# Fitting a nanobody to a pseudouridine synthase domain

The surface this nanobody covers combines the end of a helix, bearing a lysine, with neighbouring loops that present a phenylalanine and several prolines. It belongs to a pseudouridine synthase RsuA/RluA-like domain-containing protein from Bacteria candidate phyla. All structures and outcomes here are computed predictions, with no binding measurements behind them.

Target sequence: MIYSNQNYTLLRKPNGIASTFGGQQSILDYFEDSQQLQTILNNSDFDQYQSYCYLDGYTKQNADTFLHNQTTQFTKEQEYGLLNRLDNDTGGFLYFAKNIESYQFYKEQQHKGTIQKMYLAEVHGNPFFTSKEKILTIETPIMHHRSDDQKMIVVTDEKDKIQGRGEPHHVSTTIELISYNQERNTSLLHVLIHKGIRHQIRIHCKSIGAPIVGDKLYGPKTPISDTLHLRSIGMK

Starting nanobody: EVQLVESGGGLVQAGESLRLSCAASGSIFELLWMGWYRQPPGKQREGVAAISDLGVTLYAESVKGRFAISKANAKNTVYLQMNSLRPEDTAVYYCKVQDSRSSYWGQGTQVTVSS

Modelled complex:
């Protein structure tokens, strides 16, 4: 599924595909063939979450029109105007600027931290039992793991820094309860971040005892789903 | 399968402190968090404090700054340090443990704060 307004185009990335070049097969590797791109985008399991998406002012667009614009306006080295990245396992919207001016504006706003990034997440349990407002902001600092290149850690006191490398990242993740499913013992969350870092939502949810359903890195070893239940639903 | 043993309740005067503990035994599959609920007389059970397996703490607004939750990972034990106790803190206090498959409750321990 492809959606456009005057300045941006959104691709609905399926889970399990890389956002950009490097290492693994990515969405951008399909930009040479509109039929292959269309086929990959049709394999999305995101249809059941469509009503949560931020699509005001966006209309459907076809792959031929999208690829013609992106290959005319941007080079491969510019990632054809790609503005954001999702983890391989994370589905949802990839944003593309339709021209250089929109690209530069987005990058400037991202540097200032004014971009709001919205996600839908399903997590284990119900993390809101101490909060009547059913909203929580998680600001625990995050570091890269010292020796495991795949992992991030949280820093709850100074001794935790021994397990990390580099400087702690001070970022904020706001979660709000949409619904609690008693049979599954899971919660559906609206998630807001600004300037995201690697695995931010995943490790912050884990850090409060509510790992994302299907998270093979931070979640339970015996998952109730083999798909990560985290989706980008928009930016503004 | 999982048993929770609570201790440390009792009768104290306003302004005094108590320390509750809860030891979990049995097969906890994959610990997510441990915490405390309380049920005041004639009221619904309410969440008080929680600590995740990664050490992140959450508190109800009514106890922030007065209560401190901690854990001893090697013993699967959670503690609640309750300082500056008030009569409205009078309740049965319940330990709760959540793992990846289920949640478990303690039997409750009475805390009574007299004026």
């Amino acid at each position: 599924m492809i959606y456009s307004n005057q300045n941006y185009t959104l691709l609905r990335k399926p889970n399990g595909i890389a956002s950009t070049f490097g290492g693994q097969q990515s969405i951008l590797d399909y930009f040479e063939d509109s039929q292959q791109l269309q086929t990959i985008l049709n394999n999305s399991d995101f249809d059941q979450y469509q009503s949560y998406c931020y699509l005001d002012g966006y209309t459907k667009q076809n792959a031929d029109t999208f690829l013609h614009n992106q290959t005319t306006q941007f080079t491969k080295e510019q990632e054809y105007g790609l503005l954001n990245r999702l983890d391989n396992d994370t589905g949802g919207f990839l944003y593309f600027a339709k021209n250089i001016e929109s690209y530069q504006f987005y990058k400037e706003q991202q540097h200032k931290g004014t971009i709001q990034k919205m996600y839908l997440a399903e997590v284990h349990g119900n993390p809101f039992f101490t909060s009547k407002e059913k909203i929580l902001t998680i600001e625990t600092p995050i570091m890269h793991h010292r020796s495991d290149d795949q992992k991030m850690i949280v820093v709850t006191d100074e001794k935790d820094k021994i397990q990390g490398r580099g400087e702690p990242h001070h970022v904020s993740t706001t979660i709000e309860l949409i619904s609690y499913n008693q049979e599954r013992n899971t919660s559906l969350l609206h998630v807001l971040i600004h300037k995201g870092i690697r695995h931010q939502i995943r490790i912050h949810c884990k850090s409060i005892g509510a790992p994302i359903v299907g998270d093979k890195l931070y979640g339970p070893k015996t998952p109730i789903s083999d798909t990560l239940h985290l989706r980008s639903i928009g930016m503004k | 399968e999982v048993q929770l043993v609570e201790s440390g309740g009792g009768l104290v005067q306003a302004g005094e402190s108590l320390r509750l503990s809860c030891a979990a035994s049995g097969s906890i599959f994959e610990l997510l968090w441990m915490g405390w609920y309380r049920q005041p007389p004639g009221k619904q059970r309410e969440g008080v404090a929680a600590i995740s397996d990664l050490g992140v703490t959450l508190y109800a607004e009514s106890v922030k700054g007065r209560f401190a939750i901690s854990k001893a990972n090697a013993k699967n034990t959670v503690y609640l340090q309750m300082n500056s106790l008030r009569p409205e803190d009078t309740a049965v206090y319940y330990c709760k443990v959540q793992d990846s498959r289920s949640s478990y409750w303690g039997q409750g321990t009475q805390v009574t704060v007299s004026s």

Each mutant is made from, and compared with, the best design so far, called the baseline. Mutations are always in the binder, whose binding loops are CDR1, CDR2 and CDR3.

## F29L + L32A

In CDR1, F29 grazes target T222, and L32 rests on target G209 and P211. Would swapping the baseline for this mutant improve our hit?

Result: No, a large predicted setback. No reliable bound arrangement emerges. Alanine may leave a gap beside the proline, although F29L could also be responsible.

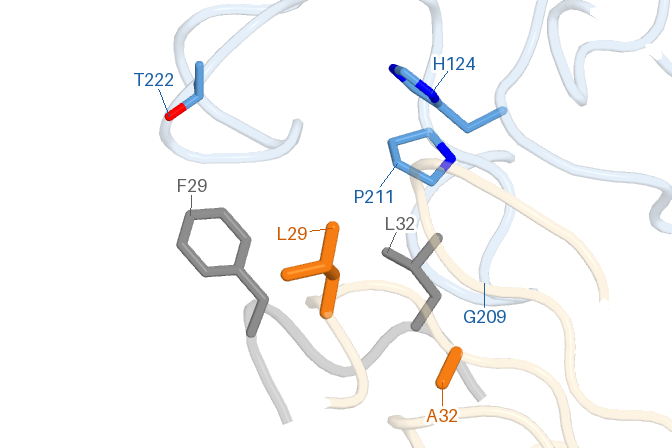
F29L + L32A near target H124, G209, P211 and T222, with old side chains gray, new ones orange and target residues blue. Here and below, any dashes link polar atoms that lie close in one sampled model; the text counts only contacts that most of the models share.

## Q98F + S102A

In CDR3, Q98 only brushes target N185, and S102 makes no lasting contact. How would these mutations change engagement with the target?

Result: They strengthen predicted engagement, and this becomes the baseline. F98 lies against target H124 and G125, while A102 stays off the interface. The ring's packing is a plausible cause, but neither mutation is tested alone.

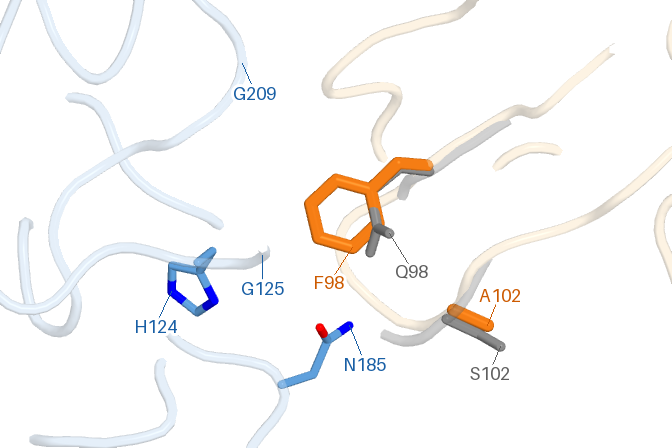
Q98F + S102A with target H124, G125 and N185.

## D53Q + F98W

D53 in CDR2 forms a salt bridge with target K206, and F98 meets target H124 and G125. Would you expect this pair to destabilise the complex?

Result: Yes, the complex is likely destabilised, and severely. The binder cannot be placed with confidence. The lost charge, the bulkier ring or both may be to blame.

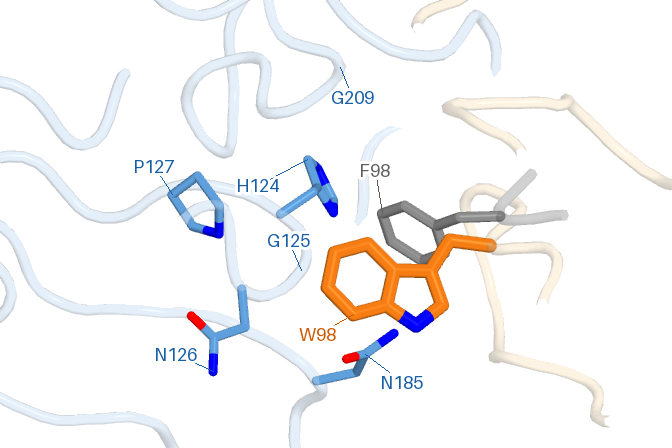
F98W with target H124, G125, P127 and N185.

## D53G + G55I

D53 pairs with target K206, while nearby G55 skims target T156. What would you expect if both were replaced?

Result: Expect much weaker binding. The model settles on no clear placement. Besides removing a charge, shifting the glycine's position could alter how CDR2 turns.

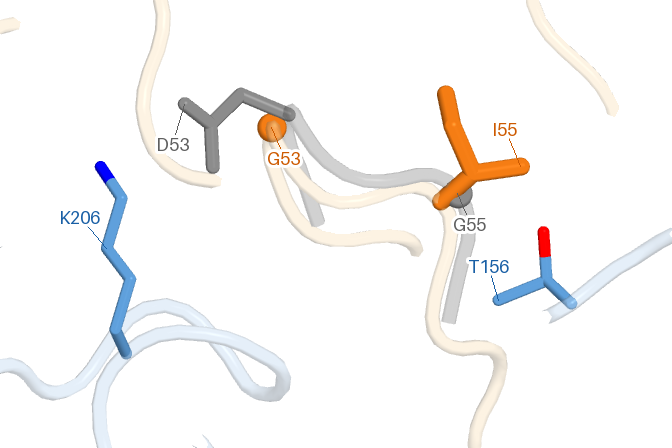
D53G + G55I laid onto the baseline's pose, beside target T156 and K206.

## V56R + F98Y

V56 in CDR2 sits against target S207 on the helix, and F98 against target H124 and G125. How would you characterise the outcome?

Result: Greatly impaired binding is predicted, with no dependable pose to inspect. A long, charged arginine may fit poorly where valine sits, though tyrosine may add to the cost.

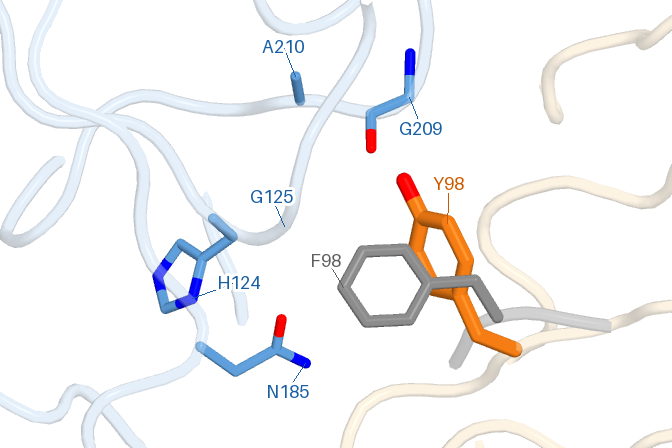
F98Y laid onto the baseline's pose, near target H124, G125 and N185.

## Y59R + F98H

Y59, at the end of CDR2, lightly touches target T130, and F98 covers target H124 and G125. Would adopting this mutant improve our hit?

Result: No, it is predicted to be a lateral change, so the baseline stays. R59 has no steady partner. H98 keeps target G125 and hydrogen-bonds to target N185, perhaps offsetting the lost packing on target H124.

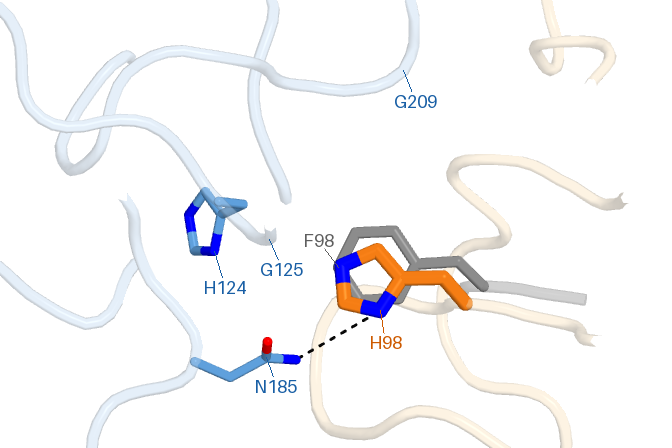
F98H with target H124, G125 and N185.

## W33T

W33 in CDR1 spans target F129 and G209. How would threonine here change engagement?

Result: It sharply weakens predicted engagement, and the bound position becomes uncertain. This lone mutation shows that position 33 matters. A small, polar threonine probably cannot replace tryptophan's hydrophobic surface.

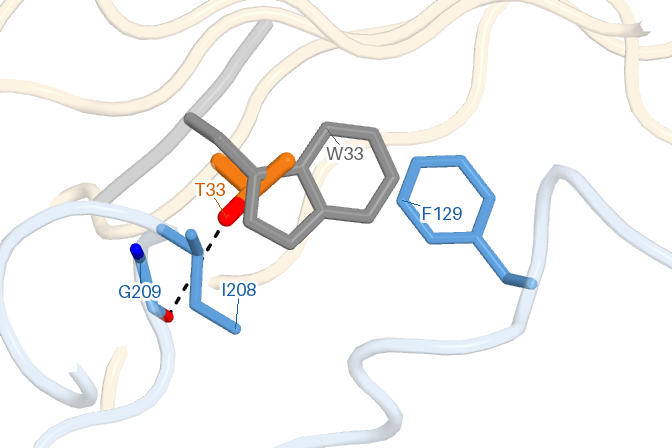
W33T with target F129, I208 and G209.

## D53T + F98Y

D53 offers its charge to target K206, and F98 leans on target H124 and G125. Would you expect these mutations to destabilise the complex?

Result: Yes, the complex is likely destabilised. T53 scarcely reaches the lysine. Y98 packs against target G125 and N185, hydrogen-bonding to the glycine's backbone and to the asparagine. The lost salt bridge may outweigh these gains, or burying the hydroxyl may carry its own cost.

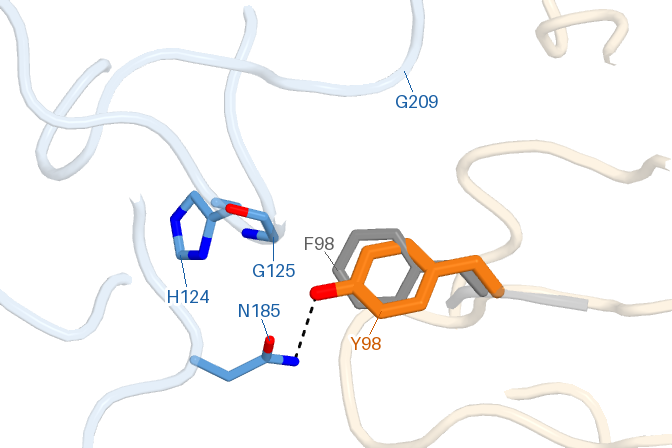
F98Y with target H124, G125, N185 and G209.

## F29L + G55D

F29 and G55 make only glancing contact, with target T222 and T156 respectively. What would you expect from changing both?

Result: Expect far weaker binding. No convincing complex forms in the model, and such faint contacts do not explain why. Both residues may support the shapes of their own loops.

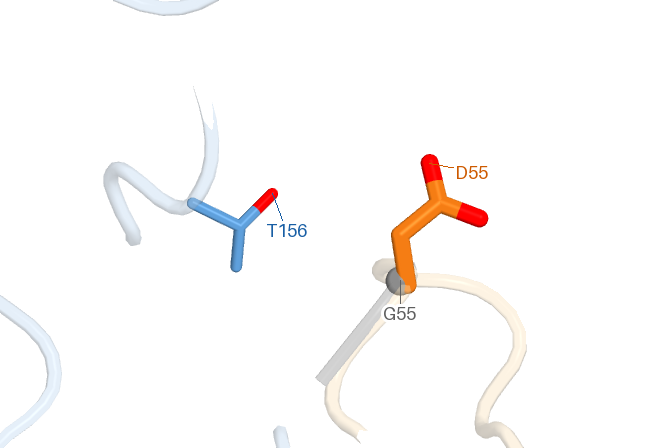
G55D beside target T156.

## S100K + S103T

In CDR3, S100 lies on target P220, and S103 just reaches target N185. How would you characterise binding after these mutations?

Result: Heavily impaired, in the prediction. The binder's placement is unresolved. Lysine could crowd the proline or be repelled by target K221, but its effect cannot be separated from that of S103T.

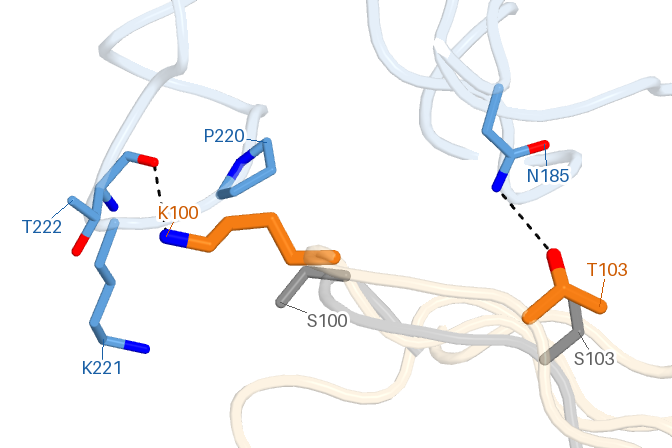
S100K + S103T with target N185, P220 and K221.

## L54M + L58F

In CDR2, L54 nestles among target V154, K206 and S207, while L58 brushes target P127, T130 and I208. Would this mutant make a better hit than the baseline?

Result: No, a major predicted setback, with no trustworthy pose. Both replacements remain hydrophobic, which suggests that shape matters at one or both sites.

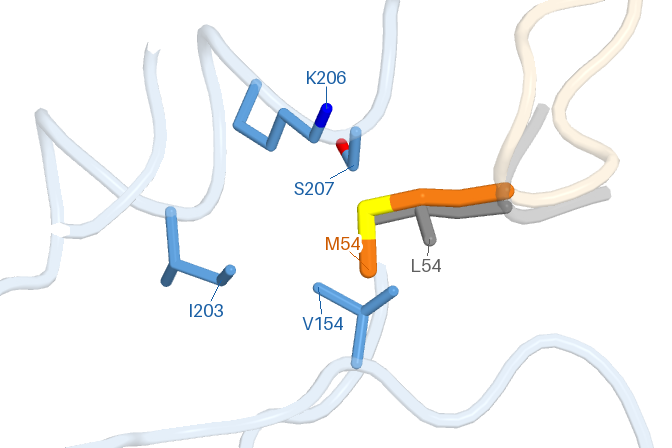
L54M with target V154, I203, K206 and S207.

## E30D + S52A

E30 in CDR1 contacts target P220 and K221, hydrogen-bonding to the latter's backbone. S52 in CDR2 bonds to the backbone of target S207 and touches target I208. How would trimming both change engagement?

Result: It leaves predicted engagement about unchanged, and the baseline stays. D30 preserves the glutamate's contacts, while A52 keeps only the packing. Binder F29 gains a backbone hydrogen bond to target K221, and binder D53 loses its salt bridge. Gains may balance losses, so that bridge does not appear indispensable.

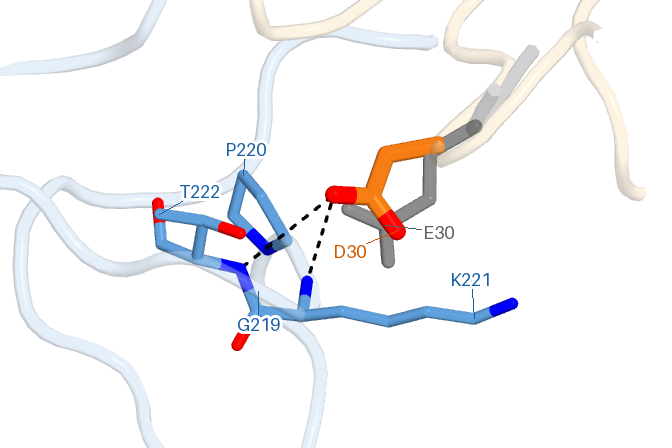
E30D with target P220, K221 and T222.

## W33L + F98N

W33 presses on target F129 and G209, and F98 on target H124 and G125. Would you expect replacing both aromatic residues to destabilise the complex?

Result: No, the complex is likely stabilised, and this becomes the baseline. L33 keeps target G209, while N98 has no persistent contact. Binder G47 gains a backbone-to-backbone hydrogen bond with target F129. Binder L58 now packs against target F129 and I208, as binder Y37 loses the phenylalanine. Leucine may let the interface resettle while keeping it hydrophobic, although either mutation could contribute.

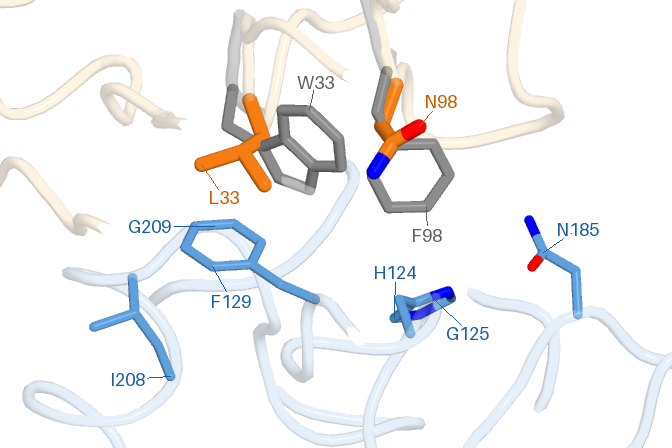
W33L + F98N with target H124, G125, F129 and G209.

## A50I + V56S

In CDR2, A50 touches target F129, and V56 touches target S207. What would you expect from this pair?

Result: Expect a steep drop in binding. The model offers no firm pose. Isoleucine may crowd the phenylalanine, and serine may give up useful packing on the helix.

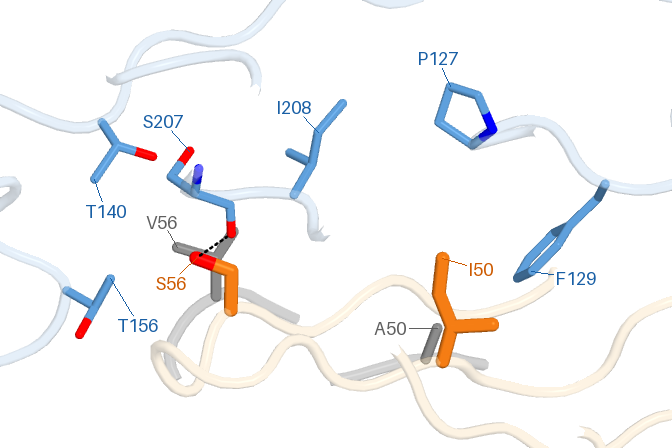
A50I + V56S with target F129, S207 and I208.

## Y59T

Binder Y59 now grazes target F129. How would you characterise the effect of threonine here?

Result: Essentially unchanged predicted binding, so the mutation is not kept. T59 skims target T130, and binder Y37 regains target F129. Position 59 seems peripheral enough to do without its ring.

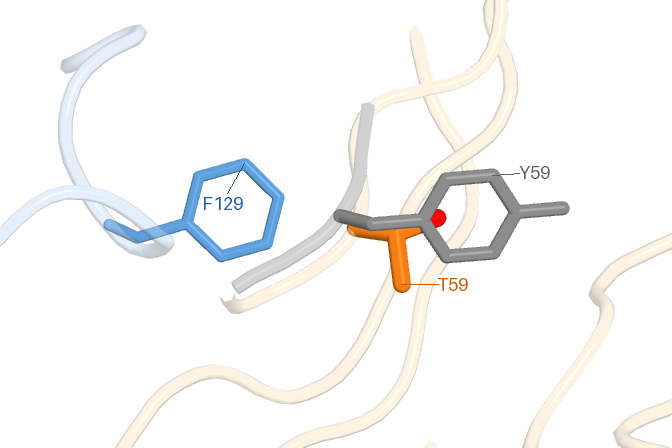
Y59T beside target F129.

## L32F + D53I

L32 rests on target G209 and P211, and D53 bridges to target K206. Would trading the baseline for this mutant improve our hit?

Result: No, the prediction is a large setback. F32 keeps its partners and adds target H124 and P220, but I53 hardly meets the lysine. Binder L33 and Y37 gain target F129, while binder L58 loses target F129 and I208. The missing charge or the shifted packing may cost more than the larger ring provides.

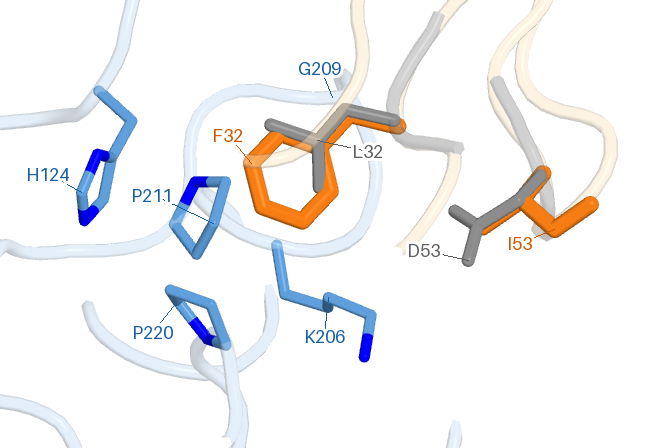
L32F + D53I with target H124, K206, P211 and P220.

## L58R

Binder L58 lies against target F129, L136 and I208. How would arginine here change engagement?

Result: It strengthens predicted engagement and is carried forward. R58 still packs against target F129 and L136, hydrogen-bonds to the backbone of target P127 and forms a salt bridge with target E133. Binder Y37 also returns to the phenylalanine. Arginine's hydrocarbon stem probably does much of leucine's job while its charged tip reaches polar partners.

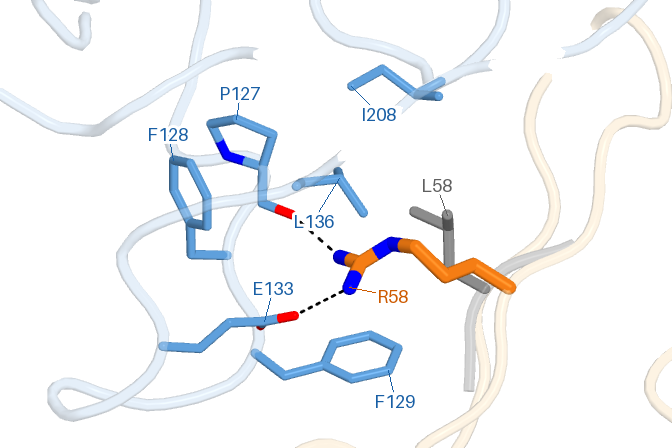
L58R with target P127, F129, E133 and L136.

## The final design

The best design carries W33L + L58R + Q98N + S102A. It is predicted to bind far better than the starting nanobody, and its interface is modelled with confidence.

Final sequence: EVQLVESGGGLVQAGESLRLSCAASGSIFELLLMGWYRQPPGKQREGVAAISDLGVTRYAESVKGRFAISKANAKNTVYLQMNSLRPEDTAVYYCKVNDSRASYWGQGTQVTVSS

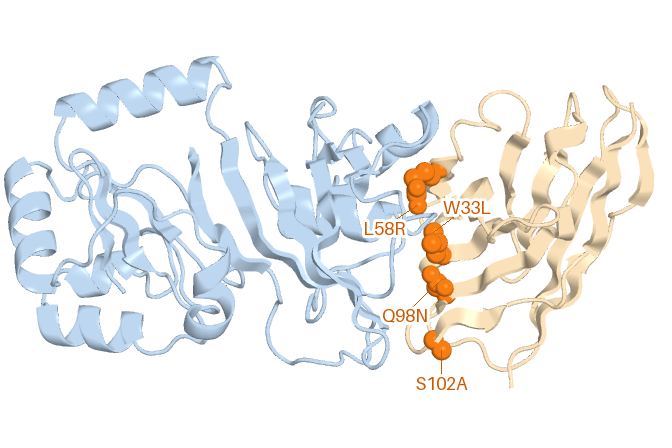
The whole final complex, with the target pale blue, the binder pale orange and side chains that differ from the start as orange spheres.

## What this target wants

Around target F129 and G209, the predictions favor well-fitted hydrophobic packing. Binder Y37, A50, R58 and A60 surround the phenylalanine, and L33 covers the glycine. Position 33 accepts tryptophan or, alongside N98, leucine, but threonine fares badly. At 58, arginine combines packing with a salt bridge to target E133.

Along the helix at target K206 to I208, they favor a small residue at binder position 52, followed by D53, L54, G55 and V56. Every mutant replacing D53 does worse, though each carries a second mutation and the salt bridge itself can be lost without a net penalty. Near target P211, P220 and K221, they favor binder L32, a small S100 and an acidic residue at 30. Position 59 is tolerant, and 98 need not touch the target.

The predictions argue against extra bulk at binder positions 32, 50 and 100, and against replacing F29 or G55 merely because they make little contact. These cautions rest on paired mutations, so they are less certain than the lessons of W33T and L58R.